The target was the bacterial small ribosomal subunit protein uS5.

Target sequence: MTIKDDFEHFVVDLARVAKVTEGGKTLRIRAAVVIGDRQGNVGFGIGKGYDTAEAVRKAINEAKKNLIKVPIVNGTVPFEIKAKFKSAAVLIKPARPGKGLIAGSVIRSILYLAGYTDVSAKIIGVTKNSLVNALAGIRALEKLAKTYENKLKLKEQLAVKKKNDSNTSN

Starting minibinder sequence: MREYTRKEMAERFLERYEKESEYLLEKGRIEDLKLLVKTAKGFPTNAKLTPEEAEELEKIEEEIKRRYKEDMEKLKKQ

Nothing was measured at the bench, and all structures and effects on binding are computed predictions.

## Candidate 1

Met1His and Asp32Phe replaced a terminal residue resting on target Asn129 and a helix 2 aspartate that touched target Ala53 and formed a salt bridge with Arg57. The pair was predicted to destabilize the complex and was dropped. No reliable binding mode emerged, possibly because phenylalanine cannot pair with arginine's charge as aspartate does.

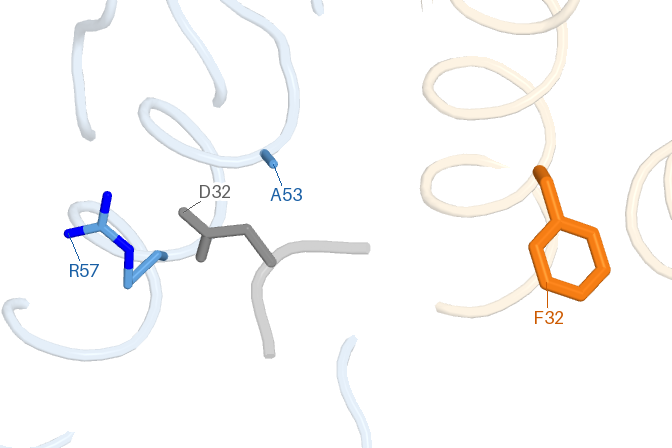
Asp32Phe overlaid on the parent pose near target Ala53 and Arg57, with the old side chain gray, the new one orange and target residues blue. Each close-up shows one of several predicted models, with close polar atoms joined by dashes; the description keeps to bonds found in a majority of the models.

## Candidate 2

Met9Ile altered a helix 1 residue lying against target Asp13 and Leu14. Predicted to stabilize the complex, it entered the parent sequence. Isoleucine kept only the Asp13 contact, but binder Tyr4 gained a backbone hydrogen bond with target Ser130, and binder Arg6 reached target Ser105. The shorter side chain may have let this end of the binder settle closer.

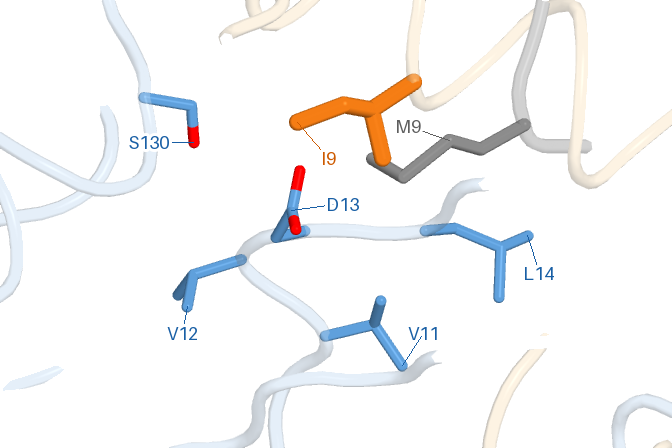
Met9Ile beside target Val11, Asp13 and Leu14.

## Candidate 3

Glu20Lys, Asp32Glu and Phe43Leu were combined. In helix 1, Glu20 had lain against target Asp51 and Thr52, hydrogen bonding to the threonine's side chain and backbone. Asp32 had paired with target Arg57, and Phe43 had grazed target Val11. The model predicted strong destabilization, and the parent sequence stood. No pose was dependable. Lysine might have complemented Asp51, but it cannot accept hydrogen bonds as glutamate does, although the other changes could also have been responsible.

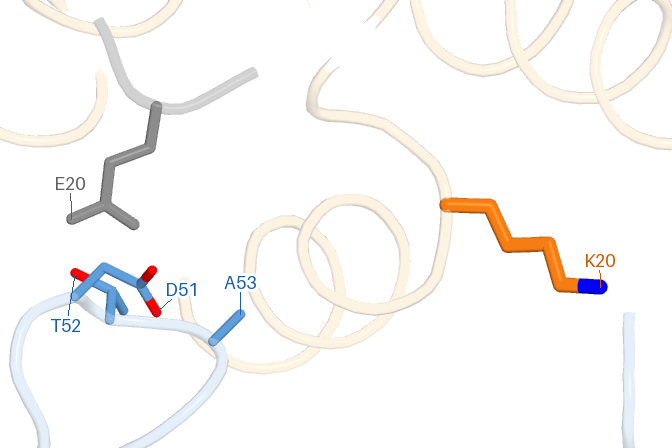
Glu20Lys overlaid on the parent pose near target Asp51, Thr52 and Ala53.

## Candidate 4

Glu20Ala removed the group that bonded to target Thr52, while Lys34Tyr changed a helix 2 residue with no lasting target contact. Together they were predicted to destabilize the complex greatly and were discarded. The binder could not be placed with confidence. Loss of the Thr52 hydrogen bonds was the likelier cause, probably outweighing any relief of repulsion from target Asp51.

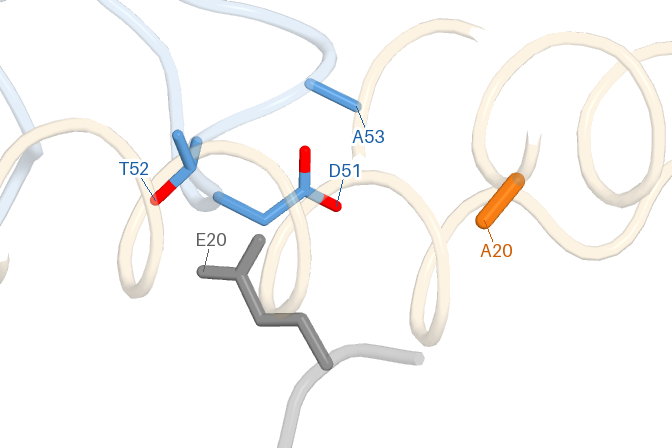
Glu20Ala overlaid on the parent pose near target Asp51 and Thr52.

## Candidate 5

Asn46Glu changed a helix 2 residue that by then only brushed target Ser105, and Thr50Asn a loop residue without steady contact. This pair was predicted to stabilize the complex and was carried forward. Glu46 lay against target Arg108 and formed a salt bridge with it, a plausible source of the gain. Asn50 found no steady partner, while binder Arg6 gained a hydrogen bond to the backbone of target Val11.

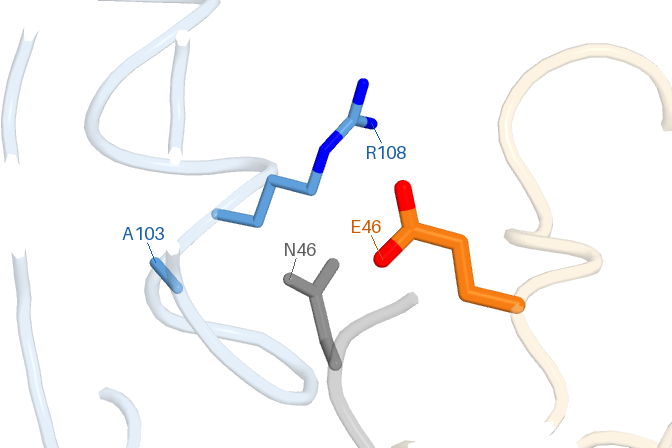
Asn46Glu with target Ala103 and Arg108.

## Candidate 6

Arg2Lys affected a loop residue without a regular partner, and Thr39Val a helix 2 residue that touched and hydrogen bonded to target His9. Destabilization was predicted, so neither was kept. Valine contacted target His9, Val11 and Val56 but lacked the hydroxyl for the bond, and binder Arg12 lost contact with target Leu14. The added nonpolar packing apparently did not compensate.

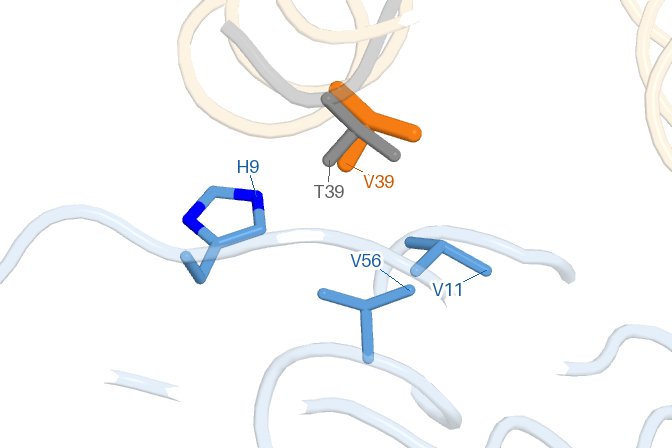
Thr39Val among target His9, Val11 and Val56.

## Candidate 7

Arg16Gln replaced a helix 1 arginine that touched target Ile29 and sat close to the target's own Arg16. Pro44Lys replaced a helix 2 proline resting on target Phe10. The changes were predicted to stabilize the complex and joined the parent sequence. Gln16 hydrogen bonded to target Arg16, while Lys44 made no steady contact. Binder Glu46 gained a hydrogen bond to target Ser109, and binder Leu49 engaged target Arg108 and Tyr112. Relief of charge repulsion, a more regular helix without proline, or both may have helped.

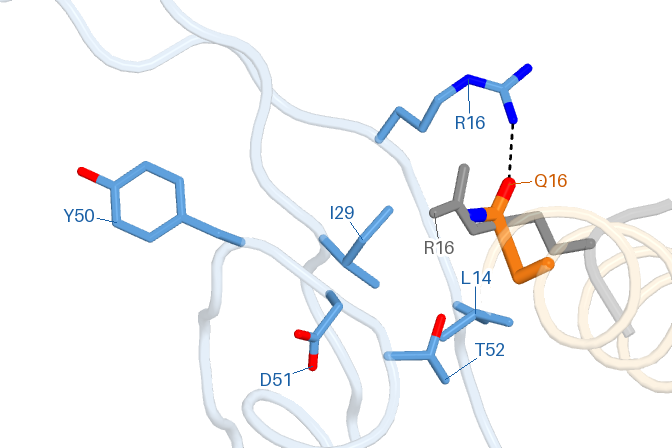
Arg16Gln near target Leu14, Arg16 and Ile29.

## Candidate 8

Glu20Leu again replaced the partner of target Thr52. It came with Leu49Val, at a helix 2 residue that lay on target Tyr112 and bonded through its backbone to Arg108. The complex was predicted to be severely destabilized, and both were rejected. No credible pose remained. Leucine, like alanine, offers no side-chain hydrogen bonds, though shortening residue 49 may have contributed.

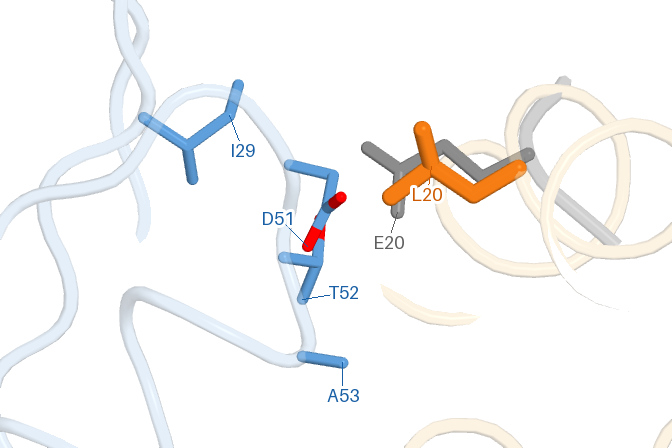
Glu20Leu overlaid on the parent pose near target Ile29, Asp51 and Thr52.

## Candidate 9

Phe13Met exchanged a helix 1 ring that sat against target Leu14 and Thr52. The change was predicted to stabilize the complex and was adopted. Methionine kept both contacts, while binder Gln16 lost its bond to target Arg16 and binder Asn50 its contact with target Ser105. These contacts did not explain the gain.

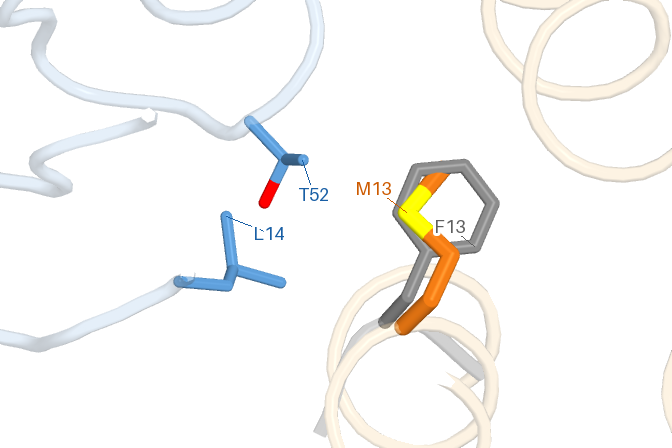
Phe13Met against target Leu14 and Thr52.

## Candidate 10

Asp32Trp removed the contacts with target Ala53 and Arg57, and Phe43Leu changed a helix 2 residue then lacking steady contact. A large destabilization was predicted, leaving the parent sequence unchanged. The binder adopted a different pose, with Trp32 on target Val12 and Leu43 on target Thr52 and Ala53. A bulky, uncharged ring probably could not fill the aspartate's role.

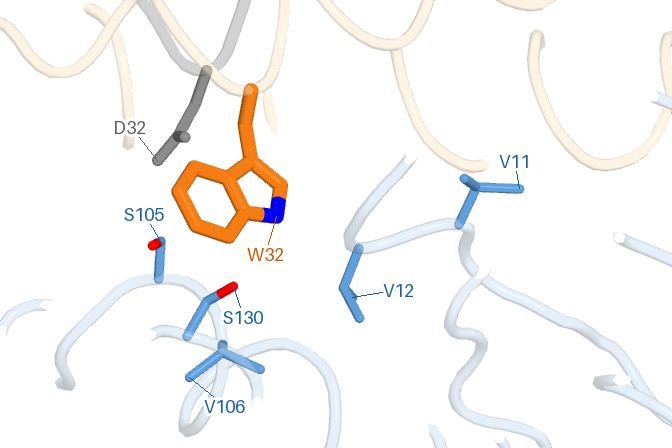
Asp32Trp in the new pose near target Val11, Val12 and Ser105, with the old binder overlaid.

## Candidate 11

Lys48Met altered a helix 2 residue with no persistent target contact. It was predicted to destabilize the complex and was set aside. Methionine made no contact either, but binder Asn50 lost a hydrogen bond to target Arg108, suggesting an indirect effect on the adjoining loop.

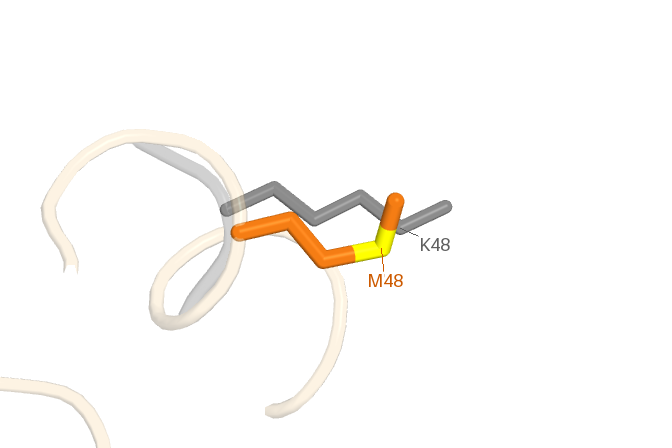
Lys48Met, with no target residue near enough to be drawn.

## Candidate 12

Phe43Met changed another helix 2 residue without a steady partner. Predicted stability was essentially unchanged, and the parent sequence was retained. Met43 also stayed unengaged. Binder Met13 gained contact with target Val11 as binder Thr39 lost it, and binder Asn50 touched target Ser105, shifts that may have balanced out.

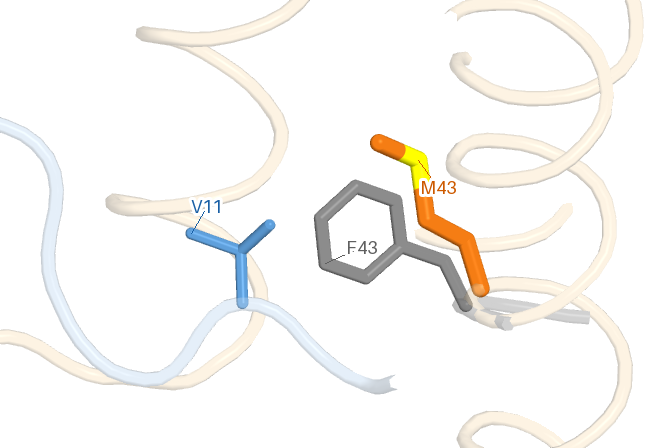
Phe43Met near target Val11.

## Candidate 13

Met13Phe restored the original residue against target Leu14 and Thr52. Leu49Glu changed the residue engaging target Arg108 and Tyr112, and Glu61Tyr a helix 3 residue with no steady contact. All three were predicted to stabilize the complex in combination and were carried forward. Phe13 additionally reached target Val11, while Glu49 kept the leucine's contacts and also lay along Arg108. Tyr61 remained unengaged, and binder Thr39 and Asn50 lost their links to target Val11 and Arg108, respectively. An acid near arginine may have helped, but no change could be credited alone, particularly as methionine had earlier been preferred at position 13.

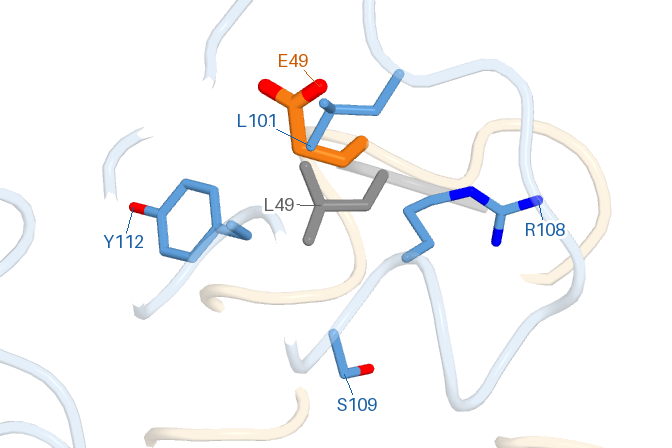
Leu49Glu beside target Arg108, Ser109 and Tyr112.

## Candidate 14

Asp32Tyr, made alone, replaced the residue touching target Ala53 and paired with Arg57. It was predicted to destabilize the complex sharply and was not kept. No trustworthy pose was found. This isolated the importance of position 32, where the lost charge, the added bulk or both were probably at fault.

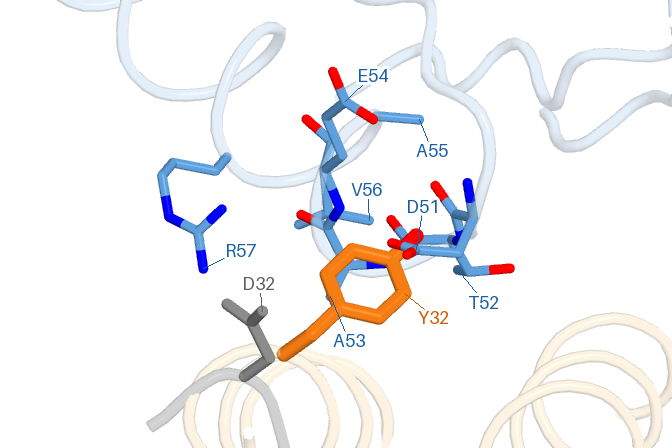
Asp32Tyr overlaid on the parent pose near target Ala53, Val56 and Arg57.

## Candidate 15

Glu46Ser shortened a residue that by then rested on target Phe10 and hydrogen bonded to Ser109. The model predicted that it would destabilize the complex, so glutamate stayed. Serine kept the Phe10 contact but lost the bond, presumably for lack of reach. Binder Arg6 and Ile9 also lost target Val11, although Phe43 gained it, and binder Glu49 left target Tyr112.

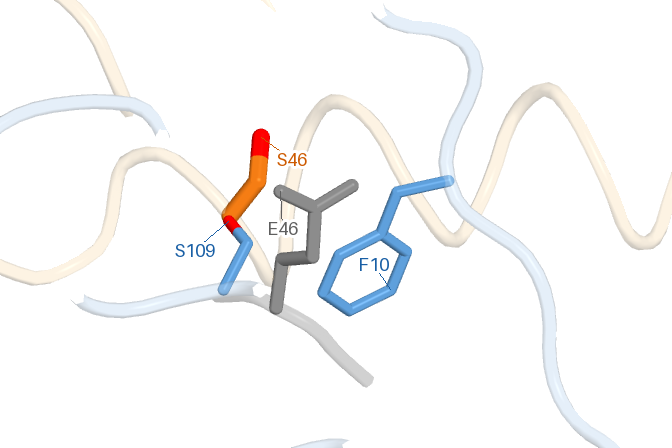
Glu46Ser with target Phe10 and Ser109.

## Candidate 16

Tyr4Arg changed a loop residue that skimmed target Lys128 and Ser130, and Phe13Leu the ring contacting target Val11, Leu14 and Thr52. The pair was predicted to destabilize the complex and was dropped. Arg4 formed a salt bridge with target Asp13 and a backbone bond with Ser130 but approached the like-charged Arg30. Leu13 touched only Leu14, and binder Glu46 lost target Phe10 and Ser109. These costs may have outweighed the new bonds.

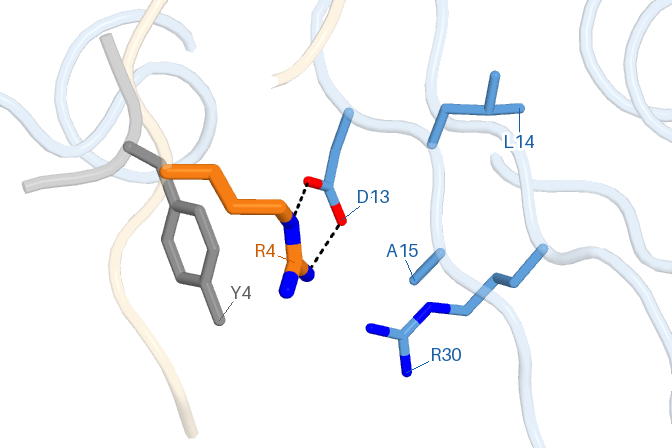
Tyr4Arg near target Asp13, Leu14 and Arg30.

## What the predictions favored

Candidate 13 was the best design, with a confidently modelled interface and a predicted complex far more stable than the starting one. It carried Met9Ile, Arg16Gln, Pro44Lys, Asn46Glu, Leu49Glu, Thr50Asn and Glu61Tyr.

Final sequence: MREYTRKEIAERFLEQYEKESEYLLEKGRIEDLKLLVKTAKGFKTEAKENPEEAEELEKIYEEIKRRYKEDMEKLKKQ

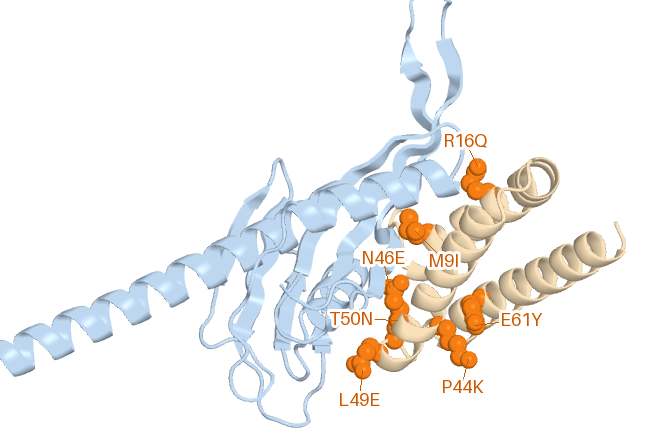
The final complex, with the target pale blue, the binder pale orange and side chains that differ from the start as orange spheres.

The predictions favored two acidic anchors on the binder: Asp32 paired with target Arg57, and Glu20 hydrogen bonded to target Thr52. Every candidate that altered either fared worse, although Glu20 was never changed alone. Binder Leu35 and Leu36 supplied nonpolar packing over target Thr52, Ala53 and Val56, but were not varied.

Along helix 1, the model preferred isoleucine to methionine at position 9, and phenylalanine or methionine spanning target Leu14 and Thr52 at position 13. Along helix 2, it favored a hydroxyl at position 39 for target His9 and a glutamate at 46 long enough to reach target Ser109. Neutral Gln16 near target Arg16 and acidic Glu49 near target Arg108 were supported only in combination with other changes.

The predictions argued against aromatic residues at position 32, against trading interface hydrogen bonds for nonpolar contact, and against assuming that a residue without target contacts, such as binder Lys48, can be changed freely.